Student: I have two sequences. The target is a DUF3846 domain-containing protein from an uncultured Caudovirales phage, possibly just one domain of it: MFQHKAVIIHTNGSKSVVEFNEETEYDVLSGAVGGYIERVTMRNEVDMWVNEEGKLNGLPQNPIATAIWQDSYGNTDVIVGDVIFTCDSDTEGNILGLSEAQIEELLAYNSRLWTMESFVRDSFA
The starting binder is a nanobody, a single antibody domain that binds mainly through three loops, CDR1 to CDR3: QVQLQESGGGLVQAGGSLRLSCAASGNTRRIIAMGWYRQAPGKEREFVASIILGRNTNYADSVKGRFTISRDNAKNTVYLQMNSLKPEDTAVYYCAVAYSSRIGRPEGVDYWGQGTQVTVSS

In silico complex, binder last:
């Protein structure tokens, strides 16, 4: 059975790689964000999935996800709650898994480029 | 920005079947979920069935085992196969489209179809 890979980034900065397929995709995405899902298109053929009610329910800010968003679109929004990343959909709308290069980039995002202290201060200022 | 075209409604005798279709066009990239609601005269619009992403289906208890929802993602079209129809299934059926998975609540629906009448005679 072919398995796609996704990356979860938590509000506390921890990250994990998880697997999904066409049968499990909704449960994996919904479980990762803790509720109803909404898709946010990112650059480089990556989609970020967020809790659709995250701001309404007062979920904590996600500093790493916010930094990724701001790198893609500028300083326009704050991302809240745990998030999960997949590749973009194919032409038939099927959610694709991340490539190894995409996974490596997401896992390394804040380790060599920014400090968590600097990022948190910038996001909340 | 999303246009919905429903078809397949009509008059049918109890025990019969109908198949509803709803095609979405326009800016369909953001669609996460599609589904059906219905509204009988004098009643509130109620959830019937939804399909989230490609395969996650949900049904109202009153239609489980009788109705089947399916989706052709390439055509952005959702179908509702209605079997073993009962007079209480008589309603206007509305196609629903959502940008989130919260399609099971009316406030989570982003676009509604104009509705197609289903009448089940006893």
């Amino acid at each position: 059975m072919f398995q796609h890979k996704a990356v979860i980034i938590h509000t506390n900065g921890s990250k994990s790689v998880v697997e999904f397929n066409e049968e499990t995709e909704y449960d994996v995405l919904s479980g990762a964000v803790g509720g109803y899902i909404e898709r946010v298109t990112m650059r480089n053929e990556v989609d970020m999935w967020v809790n659709e009610e995250g701001k309404l329910n007062g979920l904590p800010q996600n500093p790493i996800a916010t930094a990724i968003w701001q790198d893609s679109y500028g300083n326009t929004d704050v991302i809240v709650g745990d998030v999960i990343f997949t590749c973009d959909s194919d032409t038939e709308g099927n959610i694709l898994g991340l490539s190894e290069a995409q996974i490596e980039e997401l896992l390394a995002y804040n380790s060599r480029l920014w400090t968590m202290e600097s990022f948190v201060r910038d996001s909340f200022a | 920005q999303v246009q919905l075209q429903e078809s397949g409604g009509g008059l049918v005798q109890a025990g019969g079947s109908l198949r509803l279709s709803c095609a979405a066009s326009g800016n369909t990239r953001r669609i996460i979920a599609m589904g059906w609601y219905r509204q009988a005269p004098g009643k509130e619009r109620e959830f019937v069935a939804s399909i989230i992403l490609g395969r996650n289906t949900n049904y109202a208890d009153s239609v489980k085992g009788r109705f089947t929802i399916s989706r052709d993602n390439a055509k952005n079209t959702v179908y509702l196969q209605m079997n073993s129809l009962k007079p209480e299934d008589t309603a206007v059926y509305y196609c629903a489209v959502a940008y989130s998975s919260r399609i099971g609540r009316p406030e989570g629906v982003d676009y509604w179809g104009q509705g197609t009448q289903v009448t089940v005679s006893s």
Where do they meet?

Tutor: Residue numbers simply count along each chain, with no antibody numbering scheme. On the target, the site combines a helix carrying Glu25 and Tyr26, strands carrying Ile37, Arg39, Trp49 and Ile95, and loops carrying Glu22, Tyr36, Glu52 and Glu53. It is greasy in the middle and acidic at the edges. In the starting model, the binder's Leu53 (CDR2) lies against Glu25, Tyr26, Trp49 and Ile95, while its Arg55 (CDR2) and Arg102 (CDR3) pair with glutamates. The binder's Ser101 (CDR3) hydrogen-bonds with Tyr26 and Ile37.

Student: How far can I trust all this?

Tutor: As far as you trust computation. The structures are models, and every verdict on binding is a prediction of interface quality that no experiment has tested.

Student: Trial 1 puts lysine in place of Arg102, in CDR3. Is predicted binding enhanced?

Tutor: Yes, it is predicted to be enhanced, so Lys102 enters the reference. Arg102 touches the target's Tyr36 and forms salt bridges with Glu52 and Glu53. Lys102 keeps the positive charge, Tyr36 and the Glu53 bridge, but loses Glu52. That list is shorter, so the contacts don't explain the gain.

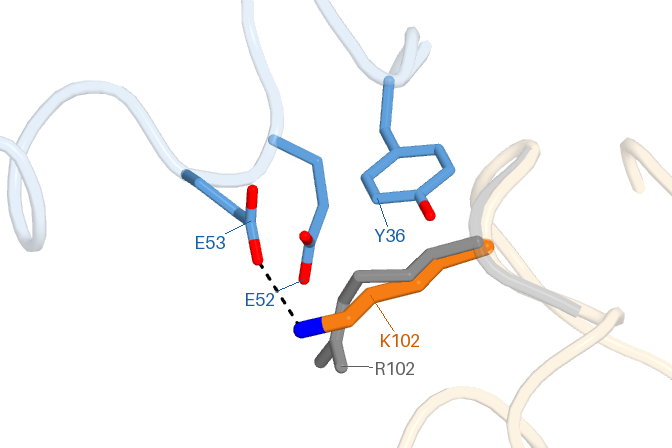
Lysine in place of Arg102 (old side chain gray, new one orange), near the target's Tyr36, Glu52 and Glu53 (blue). Only one of the repeated predictions is pictured each time, with dashes for its possible hydrogen bonds; the discussion ignores those that don't recur across predictions.

Student: Trial 2 makes two mutations: tyrosine in place of Leu53 in CDR2, and tyrosine in place of Lys102. Real talk, is the pair bad news for predicted binding?

Tutor: Yes, binding is predicted to suffer badly, and the reference stays as it is. Leu53 sits in the greasy middle and Lys102 pairs with Glu53. With both replaced, the model no longer settles on a placement it is sure of, so there are no new contacts to read. Nor can this trial say which mutation does the harm.

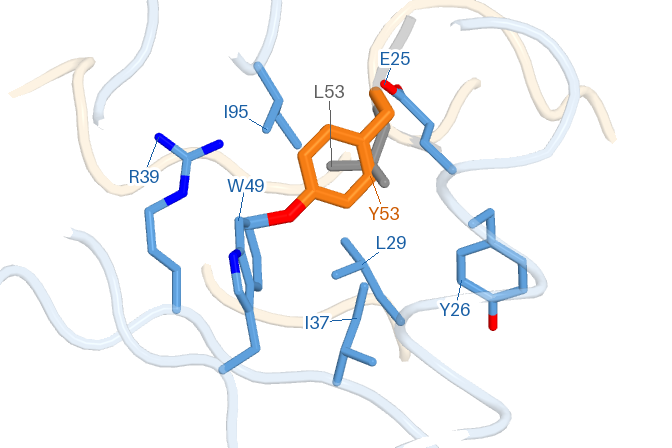
Tyrosine in place of Leu53, with target residues including Glu25, Tyr26, Trp49 and Ile95.

Student: Trial 3 puts aspartate in place of Gly104, in CDR3. Should it go into the affinity-maturation round?

Tutor: Yes; it is predicted to boost binding, and Asp104 joins Lys102 in the reference. Gly104 has no side chain and no steady contact with the target. Asp104 hydrogen-bonds to the target's Tyr36 and rests against it, and Lys102 now bridges to Glu52 as well as Glu53. A likely reason is that a polar side chain gives this stretch of loop something to hold.

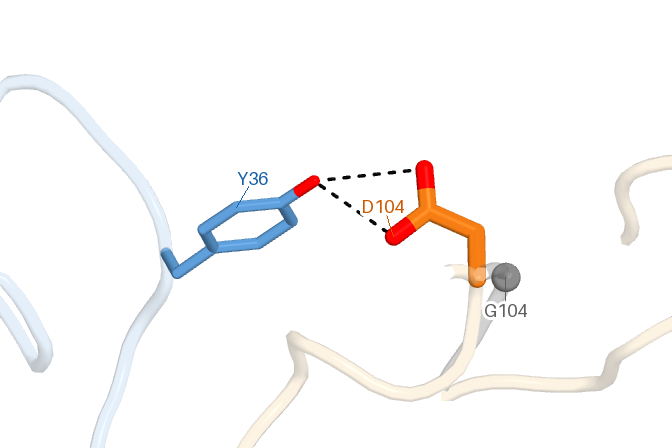
Aspartate in place of Gly104, beside the target's Tyr36.

Student: Trial 4 puts arginine in place of Tyr99, at the start of CDR3's contact region. How does it compare with the reference in predicted affinity?

Tutor: It is predicted to match the reference closely, so Tyr99 stays. Tyr99 only grazes the target's Glu38 and Arg39, and Arg99 only grazes Glu38. Lys102 loses its bridge to Glu52 in this model, yet the prediction hardly moves. Presumably a side chain with so little contact has little to lose.

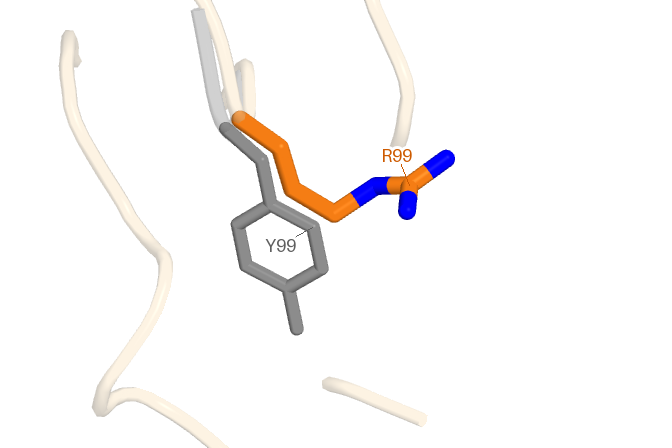
Arginine in place of Tyr99; no target residue is close enough to be drawn.

Student: Trial 5 puts glycine in place of Arg29, in CDR1. Up, down or flat?

Tutor: Flat, by prediction, and the reference keeps Arg29. In the reference model, this residue's one listed contact is a hydrogen bond from its backbone to the target's Arg39. Glycine has a backbone too, and the bond persists. The inference is that the side chain adds little here.

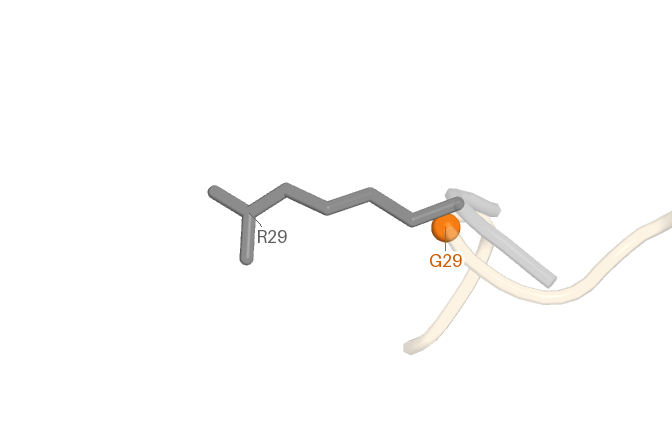
Glycine in place of Arg29; no target residue is close enough to be drawn.

Student: Trial 6 puts valine in place of Arg55, in CDR2. Is predicted binding enhanced?

Tutor: No, it is predicted to be diminished, so Arg55 stays. Arg55 forms salt bridges with the target's Glu22 and Glu23. Val55 still touches Glu22, but it has no charge to offer either glutamate, which probably accounts for the loss.

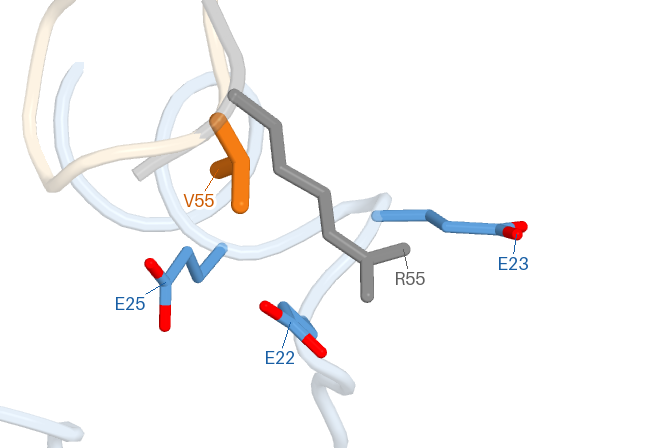
Valine in place of Arg55, near the target's Glu22, Glu23 and Glu25.

Student: Trial 7 puts threonine in place of Ser101, in CDR3. That adds just one methyl group. Is it bad news for predicted binding?

Tutor: Yes, binding is predicted to suffer badly, and Ser101 stays. Ser101 touches Tyr26 and Ile37, hydrogen-bonds to both, and also pairs with Ile37 backbone to backbone. Thr101 keeps its side-chain bond to Ile37's backbone but loses the backbone pairing and all contact with Tyr26. Arg30 of the binder picks up contacts with Arg39 and Thr41, which evidently don't compensate. Perhaps there is no room for the extra methyl.

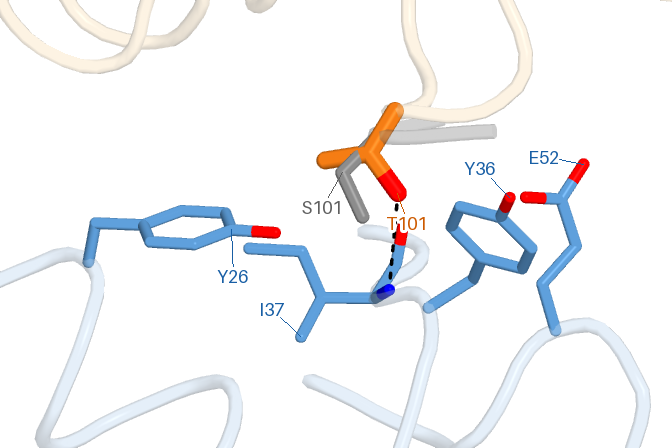
Threonine in place of Ser101, near the target's Tyr26, Tyr36, Ile37 and Glu52.

Student: Trial 8 returns to CDR1, with threonine in place of Arg29. Should it go into the affinity-maturation round?

Tutor: Optional; predicted binding seems unaffected, and the reference is unchanged. Thr29 keeps the backbone hydrogen bond to Arg39, just as glycine does. Again the side chain seems to matter little.

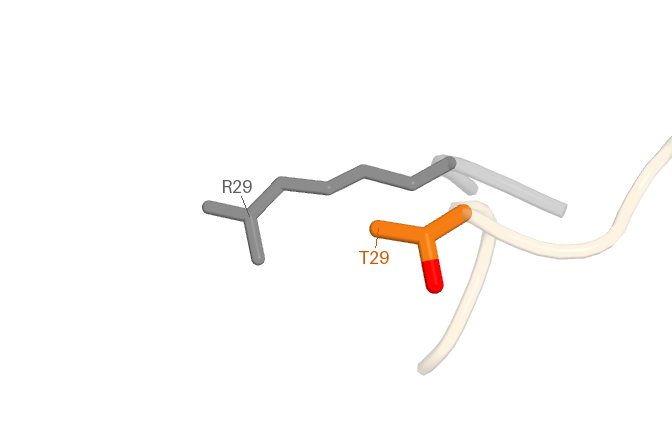
Threonine in place of Arg29; no target residue is close enough to be drawn.

Student: Trial 9 tries something much larger there: tryptophan in place of Arg29. How does it compare with the reference in predicted affinity?

Tutor: It, too, is predicted to be about level, and Arg29 stays. The backbone bond to Arg39 survives, and the big aromatic ring finds no listed contact of its own. Small, polar or bulky, the side chain here appears to make little difference.

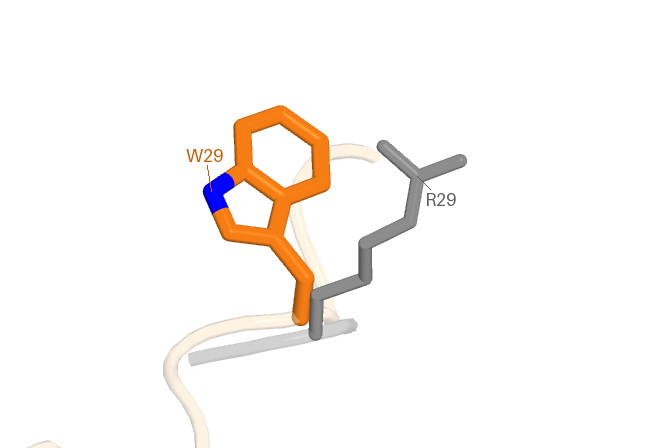
Tryptophan in place of Arg29; no target residue is close enough to be drawn.

Student: Trial 10 puts tyrosine in place of Leu53, this time alone. Up, down or flat?

Tutor: Far down, by prediction, so Leu53 stays. Leu53 nestles against Glu25, Tyr26 and Ile95. Tyr53 touches Trp49 and Ile95 and gains a hydrogen bond to Arg39, but gives up Glu25 and Tyr26. The larger, more polar ring probably fits this pocket poorly. This also suggests that tyrosine at 53 could account for much of the damage in trial 2, though tyrosine at 102 is still untested by itself.

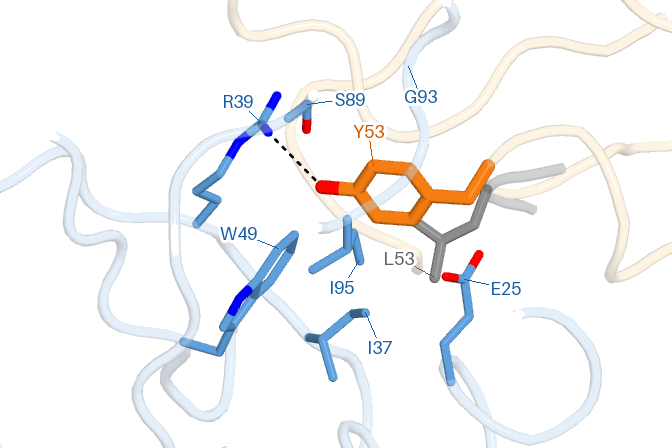
Tyrosine in place of Leu53, near target residues including Glu25, Arg39, Trp49 and Ile95.

Student: Trial 11 puts aspartate in place of Leu53. Is predicted binding enhanced?

Tutor: No, it is predicted to be strongly diminished, and the reference holds. Asp53 loses Tyr26 and Ile95 and is left against Glu25, which is also negative. Swapping a greasy side chain for a charge that repels its neighbor is a likely cause. Arg55 gains a hydrogen bond to Glu22's backbone, but that doesn't rescue the prediction.

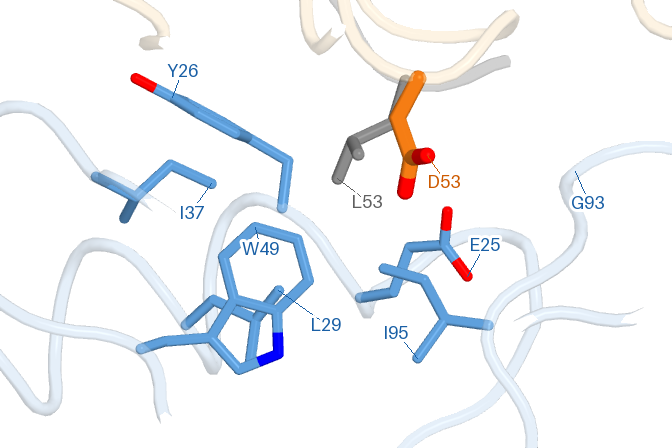
Aspartate in place of Leu53, near target residues including Glu25, Tyr26, Trp49 and Ile95.

Student: Trial 12 pairs two CDR2 mutations: phenylalanine in place of Ile52 and tyrosine in place of Arg55. Is the pair bad news for predicted binding?

Tutor: Yes, binding is predicted to suffer badly, and neither mutation is kept. Ile52 touches only Tyr26, whereas Phe52 reaches Tyr26, Ile37, Trp49 and Ile95. Tyr55 gains a hydrogen bond to Asn94 but loses both salt bridges, and neighboring Leu53 loses Glu25 and Tyr26. Perhaps the bulkier ring displaces Leu53. The shares can't be separated, although trial 6 already shows a predicted cost for losing Arg55.

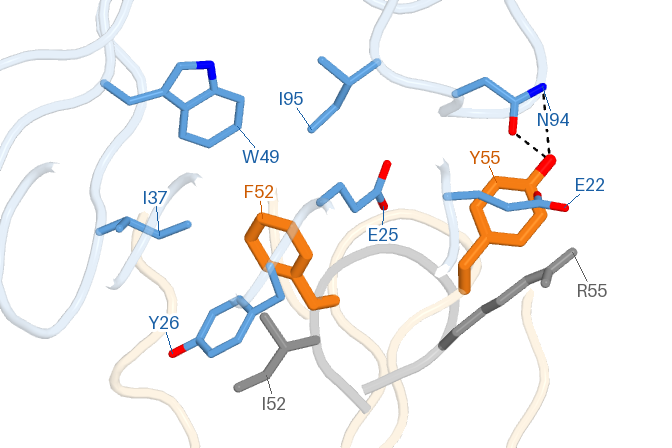
Phenylalanine in place of Ile52 and tyrosine in place of Arg55, near target residues including Glu22, Tyr26, Trp49 and Asn94.

Student: Trial 13 puts asparagine in place of Asp104. The two are nearly the same size. Should it go into the affinity-maturation round?

Tutor: No; it is predicted to undermine binding, so Asp104 stays. Asn104 keeps the hydrogen bond to Tyr36 but loses the closer packing against it. The negative charge is gone as well, and may matter, though the contacts don't show how.

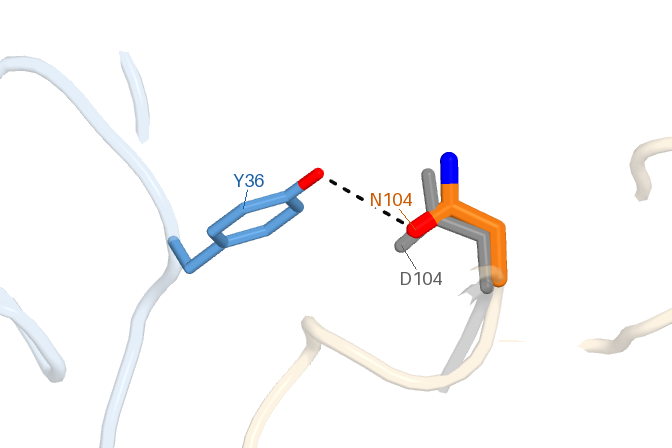
Asparagine in place of Asp104, beside the target's Tyr36.

Student: Trial 14 combines lysine in place of Ile52 with arginine in place of Lys102. How does the pair compare with the reference in predicted affinity?

Tutor: It is predicted to fall far short, and the reference is unchanged. Lys52 still touches Tyr26, but puts a charge where a greasy side chain was. Arg102 bridges only to Glu53, where Lys102 bridges to both glutamates, and Asp104 loses Tyr36. The second mutation reverses trial 1, so some loss from it is expected, but the split between the two remains unknown.

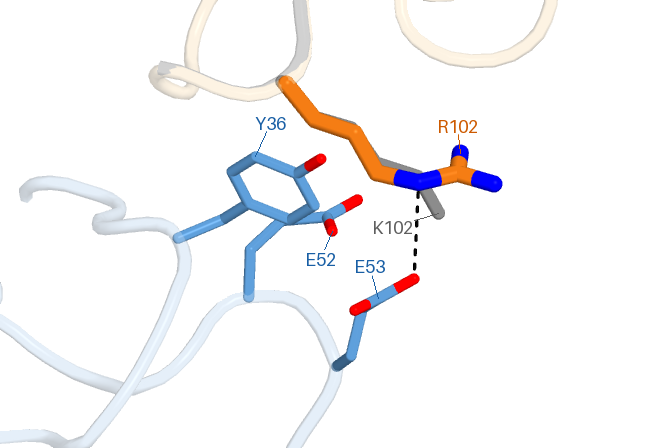
Arginine in place of Lys102, near the target's Tyr36, Glu52 and Glu53.

Student: Trial 15 pairs alanine in place of Gly54 with glutamine in place of Asn56, both in CDR2. Up, down or flat?

Tutor: Up, by prediction, and both mutations enter the reference. Gly54 only grazes Glu25, while Ala54 packs on Gly93 and Asn94. Gln56 stays against Tyr26, as Asn56 does, and Arg55 gains a hydrogen bond to Asn94. The added contacts at 54 may help, but the pair was never split, so neither mutation can claim the credit.

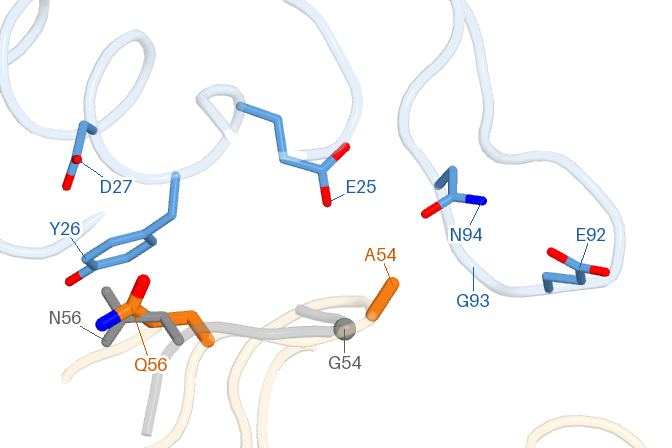
Alanine in place of Gly54 and glutamine in place of Asn56, near target residues including Glu25, Tyr26, Gly93 and Asn94.

Student: So which design is the overall best?

Tutor: This one, carrying Ala54, Gln56, Lys102 and Asp104, and predicted to be far better than the start: QVQLQESGGGLVQAGGSLRLSCAASGNTRRIIAMGWYRQAPGKEREFVASIILARQTNYADSVKGRFTISRDNAKNTVYLQMNSLKPEDTAVYYCAVAYSSKIDRPEGVDYWGQGTQVTVSS

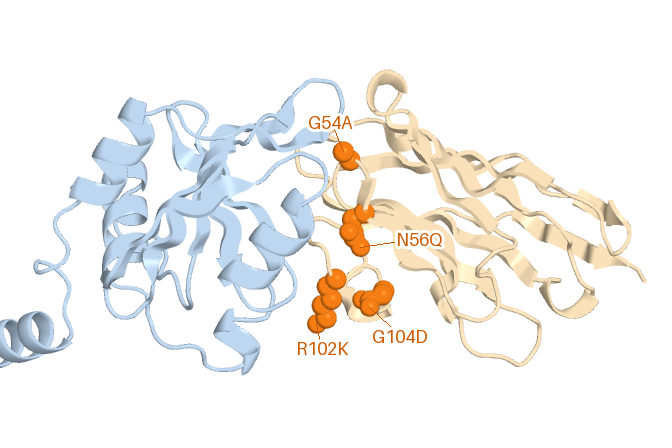
The whole final complex, with the target pale blue, the binder pale orange and the side chains that differ from the start as orange spheres.

Student: What does this target want from a binder, then?

Tutor: The predictions favor a greasy center with charged edges. At 53, keep leucine against Glu25, Tyr26, Trp49 and Ile95; tyrosine and aspartate both look very costly. At 52, isoleucine is the safe choice, since phenylalanine and lysine appear only in pairs that fail. At 101, keep serine, because even threonine disturbs the contacts with Tyr26 and Ile37.

At the edges, match the target's glutamates with positive charge. Arg55 faces Glu22, and valine there is predicted to be worse. Position 102 faces Glu52 and Glu53, where lysine is favored over arginine. At 104, aspartate beside Tyr36 is preferred to both glycine and asparagine. Alanine at 54 and glutamine at 56 are favored together, with their separate shares unknown.

Position 29 tolerates glycine, threonine or tryptophan, seemingly because its backbone makes the lasting contact, even though Arg29 does bridge to Asp47 and Asp88 in the final model. Position 99 tolerates arginine. Above all, avoid bulk or charge in the greasy center, and avoid giving up the positive charge that faces the glutamates.